Designing a helical minibinder for a Cucumis histidine-containing phosphotransfer protein

A mostly helical surface that mixes aromatic rings with charged side chains poses two problems at once. A binder must cover the nonpolar patches closely, yet leave the neighboring polar groups with water or a suitable partner. The site considered here, on a histidine-containing phosphotransfer protein from Cucumis, was such a surface. All structures and binding effects below were computed, and none was measured.

Target sequence: MSAAASSSSSHSQPPRSQQQMIHKFIDALRQQGFLDDDFNNRRTAPGHLDSLVTFCVESEPKLEIIQKSLEGEHLDFRTAISTAEMIRSAAARVGGSRVASACIALQEHLNNNNLNGSKEAYKKLSWEYYVIRDSFHHMLQAEKTVEV

Starting binder, 93 residues: SDIEEARRLLRRFYDVLFDNPDDGDSREELVDLIIEIAAALRRIVRDDPDNAEDLLRELRSLAKSAKTEPPEALFKRFMSIRMKIFWLLLAID

Predicted complex (target, then binder):
Amino acid sequence: MSAAASSSSSHSQPPRSQQQMIHKFIDALRQQGFLDDDFNNRRTAPGHLDSLVTFCVESEPKLEIIQKSLEGEHLDFRTAISTAEMIRSAAARVGGSRVASACIALQEHLNNNNLNGSKEAYKKLSWEYYVIRDSFHHMLQAEKTVEV
Amino acid sequence: SDIEEARRLLRRFYDVLFDNPDDGDSREELVDLIIEIAAALRRIVRDDPDNAEDLLRELRSLAKSAKTEPPEALFKRFMSIRMKIFWLLLAID
């Protein structure tokens, strides 16, 4: 986290400079399409940071379930579809619009029984998820320095 | 601005790799994008060039392997470099 030295700034320790950095980070992610336009509105709700943690903690095991549903001797498209829907819904709640769209694309391939397309869509979903996860982890670290 | 261009180039790199990870023309474009990102960084830090020395070294290393590295490995390296650049740009902006 690059903003660890919050109290040593030029002449004051205003929370505004730390909040401006977090806001700029979010705006960059919005401009790149990784967060939806309502993400900043959600930041003001109680428990916003907890919802980001919950999303990551719950989504990673679900990604593993989907991966195994597409690899094993017994392919399980129904489990992959329902698990992808859980990730889609959670991503939408936290503003992860690219993750949500990747879940929809995966579900379309699964519904068409397209195994190769499903494996490619899963790879794209996993990449989108790790982008947003790394982004949320940095936001959470930045919020911790503001707390001090 | 050079910062806005750096962010646009980072987004373009992700999109090219994401959409066409095994295409030879796409791999050439990735090399060109790395060179453009490095050039933008040099312009951004021209008054304090040591500030980006490690990132520029990482970008040169990435450019050398961008044509041949498996897509998953290239993605992981790019994501690490991308995040470091993001925080540098935020600190300057």

The binder initially met the target through helices 1 and 4. Its Leu17, Phe18, Pro71 and Phe75 gathered around target Trp127, while its Met83, Phe86, Trp87 and Leu90 surrounded target Phe25. Each round edited the binder in the best design so far and was judged against that design.

Round 1. Leu10 to Ala and Pro21 to Arg were together predicted to bind worse, and were dropped. Leu10, in helix 1, had only grazed target Gln32, and Pro21, in a loop, had no lasting target contact. The variant could not be placed reliably. So little contact offered no explanation, although both edits could have affected the binder's own fold.

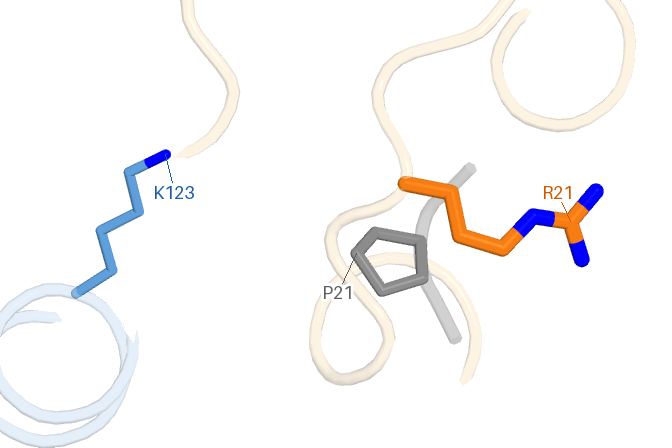
Pro21 to Arg near target Lys123, with the old side chain in gray, the new one in orange and the target's residues in blue. In every panel, a dashed line is a polar contact in that particular model; some don't hold up in repeat predictions, and the text doesn't count them.

Round 2. Owing to Arg11 to Met and Asp93 to Glu, the modelled complex strengthened, and both edits were kept. Arg11, in helix 1, had hydrogen-bonded to the backbone of target Gln32 but lay near the like charge of target Arg98. Methionine packed against target Gln32, Phe34 and Arg98, plausibly replacing repulsion with nonpolar contact. At the binder's end, Glu93 lost the backbone hydrogen bond to target Lys24, while binder Phe86 gained contact with target Ala28.

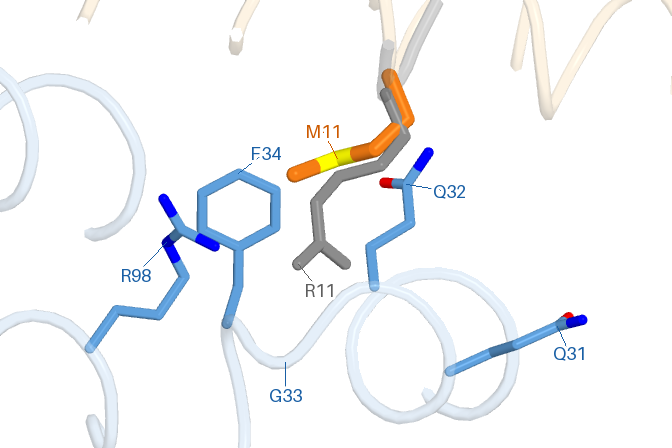
Arg11 to Met beside target Gln32, Phe34 and Arg98.

Round 3. With Ser80 to Lys and Arg82 to Tyr, both in helix 4, the predicted interface was far poorer, and the pair was discarded. Ser80 had no consistent target partner, but Arg82 had hydrogen-bonded to target Gln32. No dependable arrangement emerged. A rigid ring may have been a poor substitute for the flexible arginine.

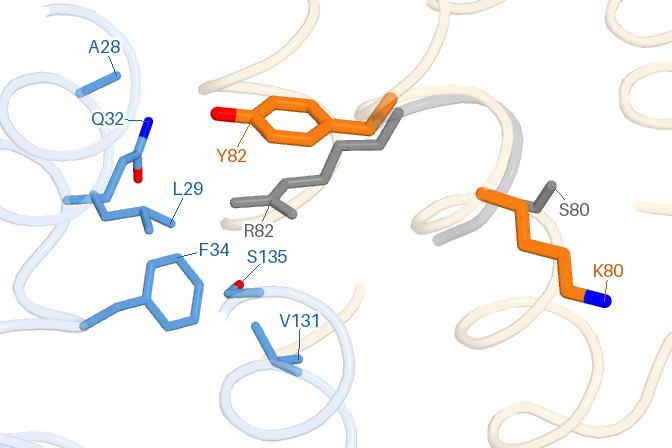
Arg82 to Tyr and Ser80 to Lys, with target Gln32, Phe34, Val131 and Ser135.

Round 4. The variant with Phe18 to Leu, Met79 to Ala and Phe86 to Tyr was expected to bind far better, and became the best design so far. In helix 1, Leu18 retained target Lys124 and Trp127 but released Glu128. In helix 4, Ala79 retained target Tyr130 but released Val131. Tyr86 packed against target Phe25, Leu29 and Gln32, and added a hydrogen bond to that glutamine.

Elsewhere, binder Asp19 formed a salt bridge with target Lys124, binder Arg82 reached target Phe34, and binder Trp87 gained target His138. The smaller side chains may have let the helices settle more favorably, but no edit could be credited alone.

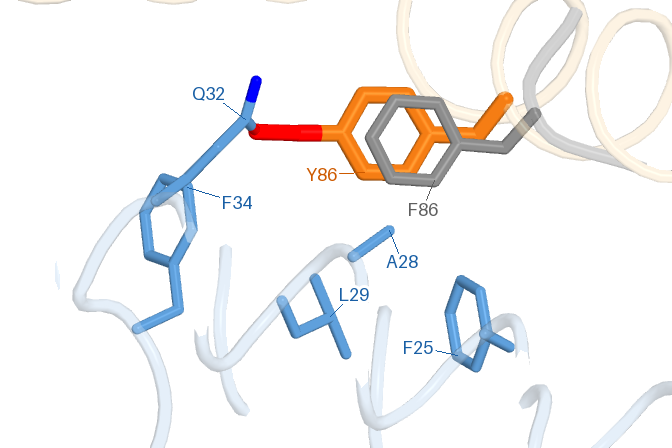
Phe86 to Tyr among target Phe25, Leu29 and Gln32.

Round 5. For Leu17 to Ala and Ala79 to Ile, the prediction was far weaker binding, and neither was kept. Leu17 had rested on target Trp127 and Ala79 on target Tyr130; the variant's position was uncertain. Alanine may have left the tryptophan exposed. Isoleucine, which branches near the backbone, may have fitted poorly where unbranched methionine and alanine had been accommodated.

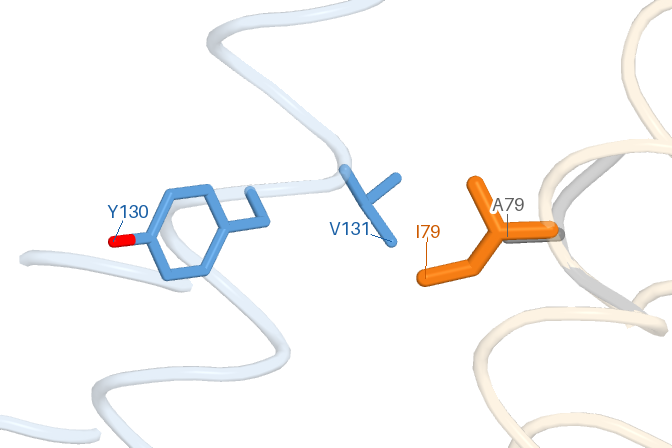
Ala79 to Ile beside target Tyr130 and Val131.

Round 6. Leu17 to Val, Trp87 to Leu and Glu93 to Pro greatly weakened the modelled complex and were rejected. Leu17 had contacted target Trp127, Trp87 had spanned target Met21, Phe25 and His138, and Glu93 had only brushed target Lys24. No trustworthy placement was found, but shrinking side chains at both aromatic patches probably removed useful packing.

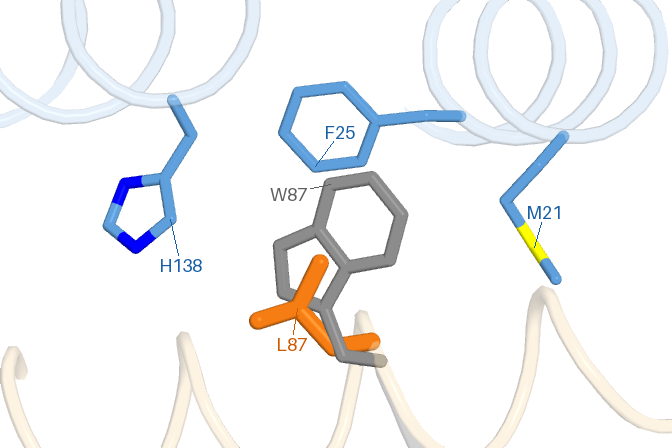
Trp87 to Leu near target Met21, Phe25 and His138, with the variant overlaid on the earlier design's pose.

Round 7. After Tyr14 to Phe and Phe75 to Pro, the computed interface was much worse, so both were abandoned. Tyr14, in helix 1, had packed against target Phe34, Arg98, Glu128 and Val131 and hydrogen-bonded to Glu128. Phe75, in helix 4, had covered target Trp127, Tyr130 and Val131. The new binding geometry was unresolved. Phenylalanine lacks tyrosine's hydroxyl, and proline both removes an aromatic ring and tends to disrupt helices, so either edit could have been costly.

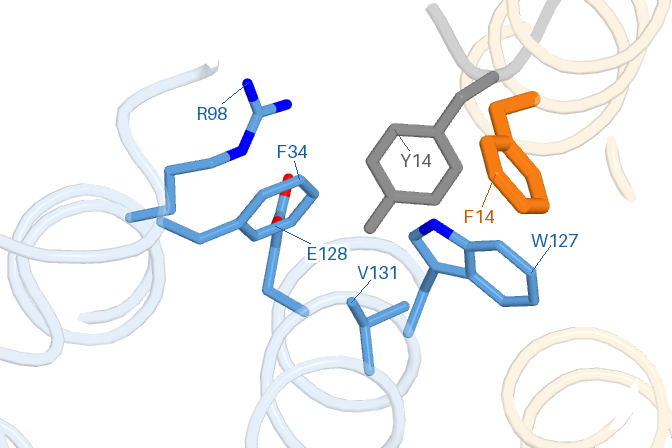
Tyr14 to Phe with target Phe34, Arg98, Glu128 and Val131.

Round 8. The variant with Glu72 to Arg, Tyr86 to Phe and Ala91 to Leu, all in helix 4, was predicted to bind far worse and was set aside. Glu72 had only skimmed target Trp127, and Ala91 target Met21. Reverting Tyr86 removed the hydroxyl available to target Gln32. Earlier designs had tolerated Phe86, however, so that loss alone did not clearly explain why this variant lacked a reliable placement.

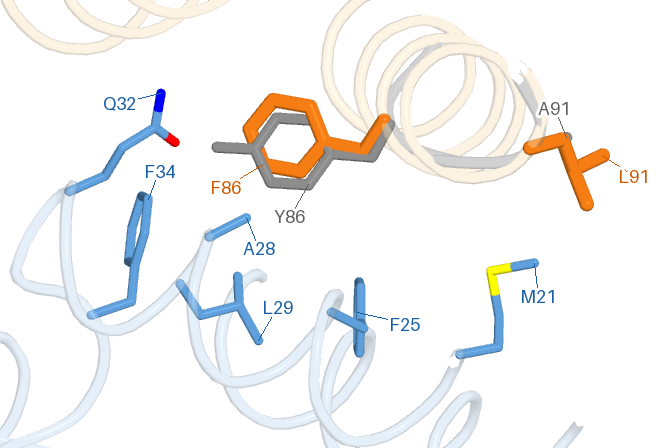
Tyr86 to Phe and Ala91 to Leu near target Met21, Phe25 and Gln32, with the variant overlaid on the earlier design's pose.

Round 9. For Lys76 to Arg and Leu90 to Val, the prediction was better binding, and both helix 4 edits were carried forward. Arg76 lay against target Tyr130, as lysine had, and Val90 kept leucine's contacts with target Met21, Lys24 and Phe25. Binder Glu93 regained a backbone hydrogen bond to target Lys24. Arginine's flat guanidinium group can suit an aromatic neighbor, and the shorter valine may have let the binder's end approach more closely.

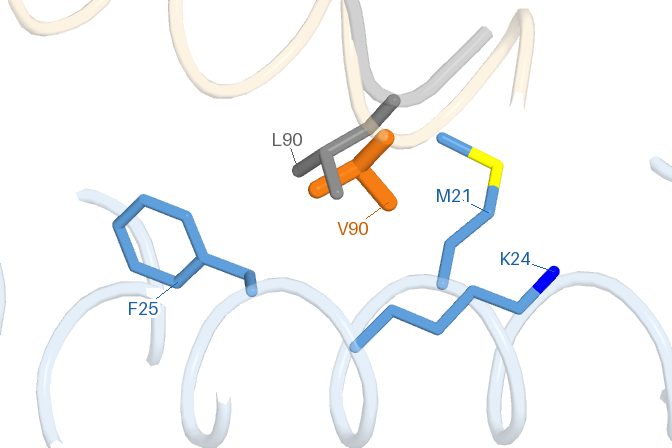
Leu90 to Val against target Met21, Lys24 and Phe25.

Round 10. With Arg76 to Lys, Arg82 to Tyr and Glu93 to Ser, the modelled complex weakened sharply, and the edits were dropped. These positions had contacted target Tyr130, Phe34 and Lys24, respectively. The variant could not be positioned with confidence. Tyr82 was shared with the poor result of round 3, which made it a suspect without isolating it.

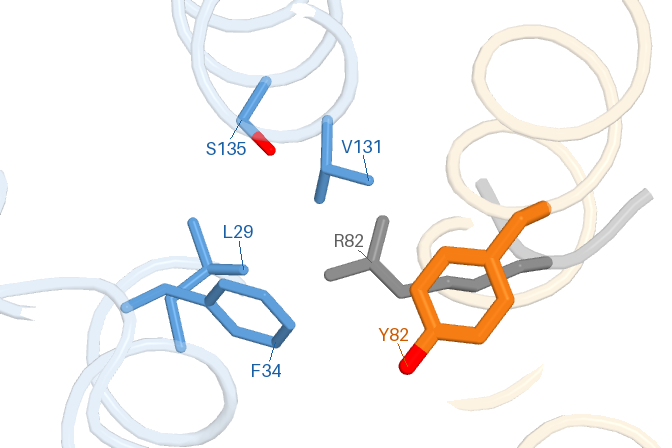
Arg82 to Tyr near target Leu29, Phe34, Val131 and Ser135.

Round 11. The interface with Tyr14 to Ile and Met83 to Val was computed to be far worse, and neither edit survived. Tyr14 had supplied a ring and a hydrogen bond to target Glu128, while Met83, in helix 4, had extended among target Phe25, Asp134, Ser135 and His138. No credible arrangement was obtained. The shorter, branched replacements probably lacked the necessary reach.

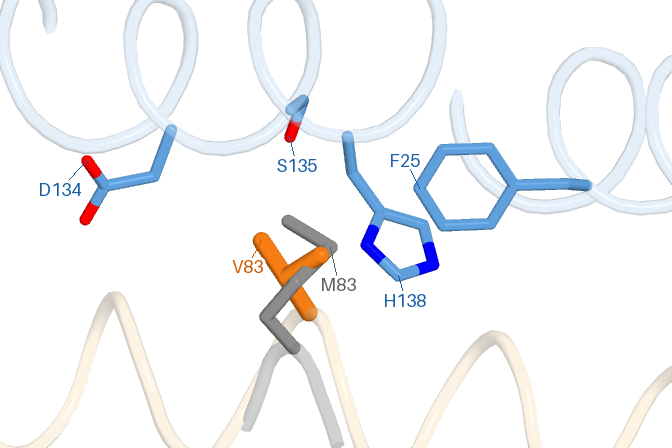
Met83 to Val among target Phe25, Asp134, Ser135 and His138.

Round 12. The variant with Leu17 to Phe, Trp87 to Ala and Glu93 to Asp was expected to bind much less well and was discarded. Leu17 had touched target Trp127, and Glu93 had bonded to target Lys24. Trp87 had covered target Met21, Phe25, His138 and Ala142, a surface that a methyl group could hardly span. This was a plausible cause, although the variant's placement remained uncertain.

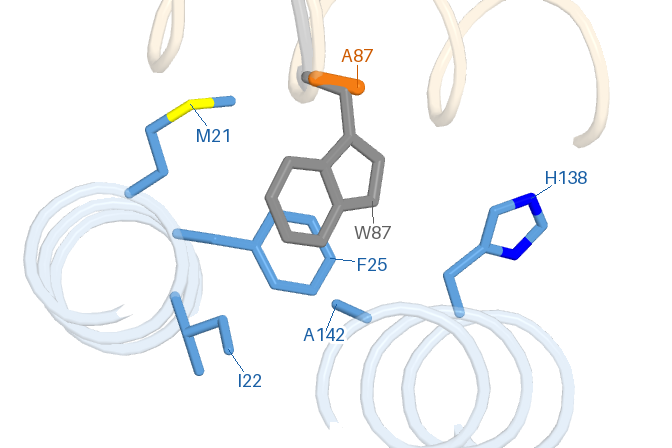
Trp87 to Ala near target Met21, Phe25, His138 and Ala142, with the variant overlaid on the earlier design's pose.

Round 13. For Ile3 to Ser and Met83 to Val, the prediction was far worse binding, and the pair was rejected. Position 3, in helix 1, had no persistent target contact either way. Val83 kept target Phe25, Asp134 and His138 but lost Ser135, which binder Arg82 now hydrogen-bonded. Despite other new contacts, binder Leu17 left target Trp127, and binder Phe75 and Ala79 left target Tyr130. Valine may have shifted the packing, though an effect of Ser3 on the fold remained possible.

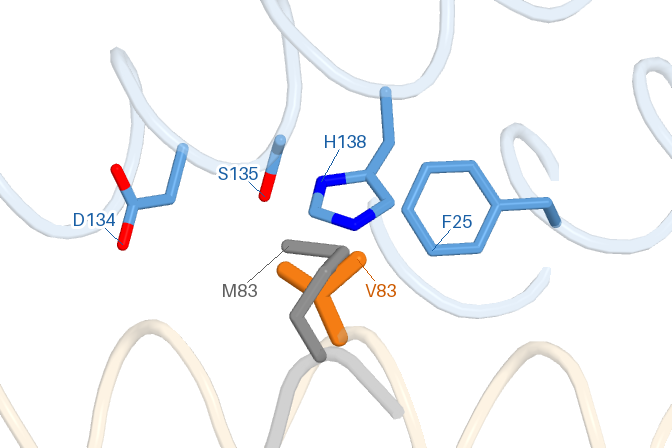
Met83 to Val with target Phe25, Asp134, Ser135 and His138.

Round 14. Owing to Glu72 to Met and Val90 to Leu, the predicted complex weakened greatly, and both were dropped. Glu72 had scarcely met target Trp127, whereas Val90 had packed against target Met21, Lys24 and Phe25. The variant had no dependable placement. Because leucine had reached those same residues in earlier designs, the contacts did not explain so large a loss.

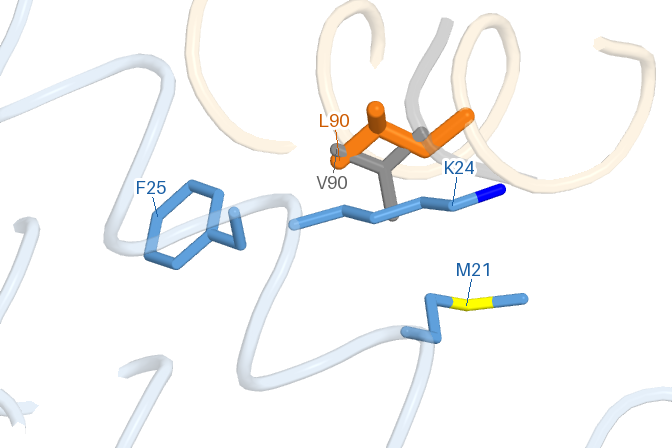
Val90 to Leu beside target Met21, Lys24 and Phe25.

Round 15. With Arg7 to His, Arg76 to Gln and Tyr86 to His, the modelled interface was much poorer, and none was retained. Arg7, in helix 1, had packed on target Ala28 and made a backbone hydrogen bond with target Gln32; histidine only grazed them. Gln76 hardly reached target Tyr130. His86 kept target Phe25 but lost Leu29 and Gln32, and the bond from binder Glu93 to target Lys24 disappeared. All three shorter side chains apparently fell short of their partners.

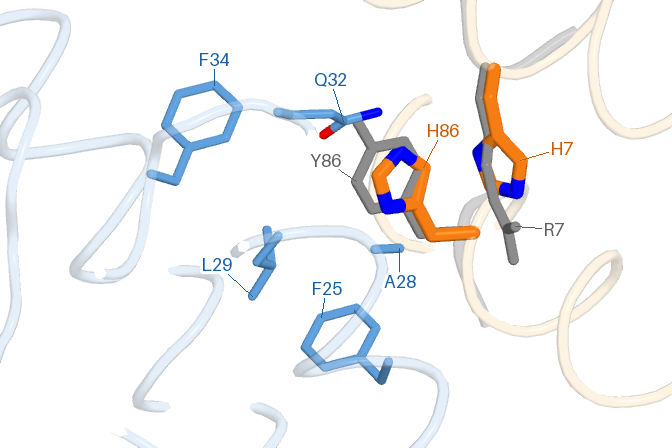
Tyr86 to His and Arg7 to His near target Phe25, Ala28, Leu29 and Gln32.

Round 16. The variant with Tyr14 to Ile and Arg82 to Tyr was predicted to bind worse and was not kept. The binder adopted a different pose. Position 14 left target Phe34, Glu128 and Val131 for Lys24 and Ala28. Position 82 left target Phe34 to pack on Met21 and Phe25 and hydrogen-bond to the Met21 backbone. These new contacts apparently could not repay the loss of the original arrangement.

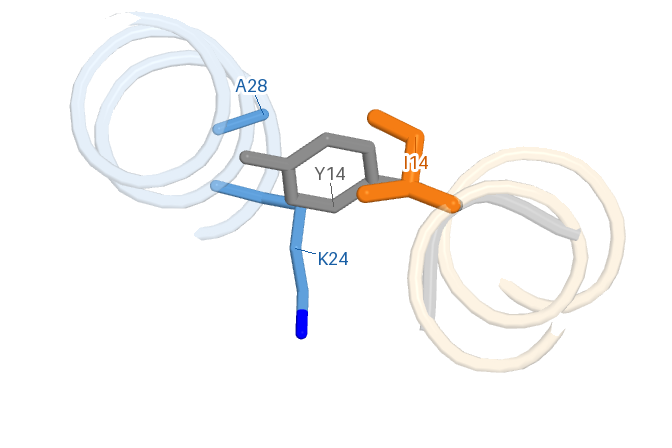
Tyr14 to Ile near target Lys24 and Ala28, with the old binder overlaid on the new pose.

Round 17. For Leu17 to Trp and Leu18 to Arg, the computed outcome was far worse, and both were rejected. Trp17 still contacted target Trp127, but Arg18 gave up target Lys124 and Trp127 and lay near target Arg98. The salt bridges from binder Asp15 to target Arg98 and from binder Asp19 to target Lys124 both vanished. A positive charge in this basic neighborhood probably disturbed helix 1, perhaps aided by the bulkier Trp17.

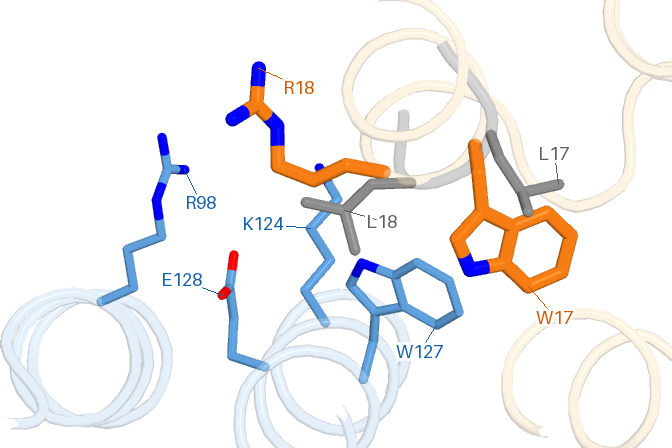
Leu18 to Arg and Leu17 to Trp among target Arg98, Lys124, Trp127 and Glu128.

Round 18. Phe75 to Ile and Glu93 to Ser greatly weakened the predicted complex and were discarded. Ile75 kept target Trp127 but lost Tyr130 and Val131, and Ser93 lost the bond to target Lys24. Binder Pro21 now reached target Trp127, but binder Leu17 lost it, and binder Leu18 and Asp19 lost target Lys124. The phenyl ring had probably helped hold this whole cluster in register.

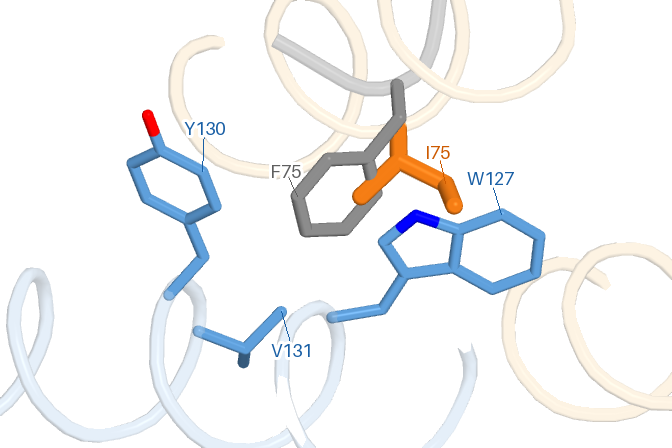
Phe75 to Ile against target Trp127, Tyr130 and Val131.

The best design overall came from round 9. It combined Arg11 to Met, Phe18 to Leu, Lys76 to Arg, Met79 to Ala, Phe86 to Tyr, Leu90 to Val and Asp93 to Glu. It was predicted to bind far better than the starting design, with a confidently modelled interface.

Final binder: SDIEEARRLLMRFYDVLLDNPDDGDSREELVDLIIEIAAALRRIVRDDPDNAEDLLRELRSLAKSAKTEPPEALFRRFASIRMKIYWLLVAIE

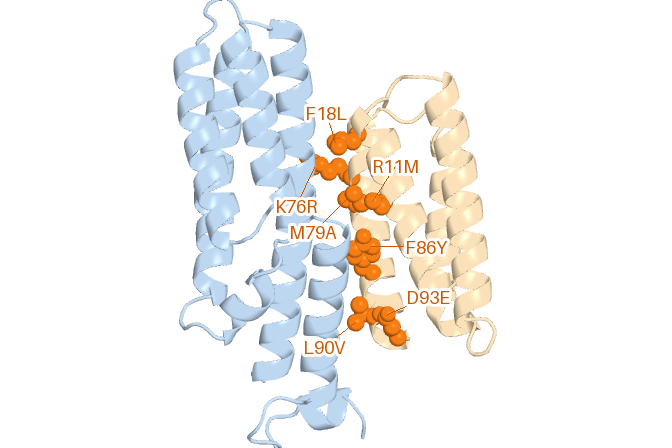
The whole final complex, with the target in pale blue, the binder in pale orange and side chains that differ from the start as orange spheres.

Because edits always came in groups, preferences at single positions remained inferences. The predictions favored close cover of two aromatic patches. Around target Trp127 and Tyr130, the binder fared best with leucines at 17 and 18, a phenyl ring at 75, arginine at 76 and a small residue at 79. Around target Phe25, it fared best with a long, flexible methionine at 83, a broad tryptophan at 87 and a compact valine at 90.

The favored polar contacts paired binder Tyr14 with target Glu128, binder Tyr86 and Arg7 with target Gln32, and binder Asp15 and Asp19 with target Arg98 and Lys124. Neutral Met11 and flexible Arg82 suited the surface at target Phe34. The predictions argued against positive charge near target Arg98, tyrosine at binder position 82, proline at 75, and smaller side chains at binder positions 14, 17, 75, 83 and 87.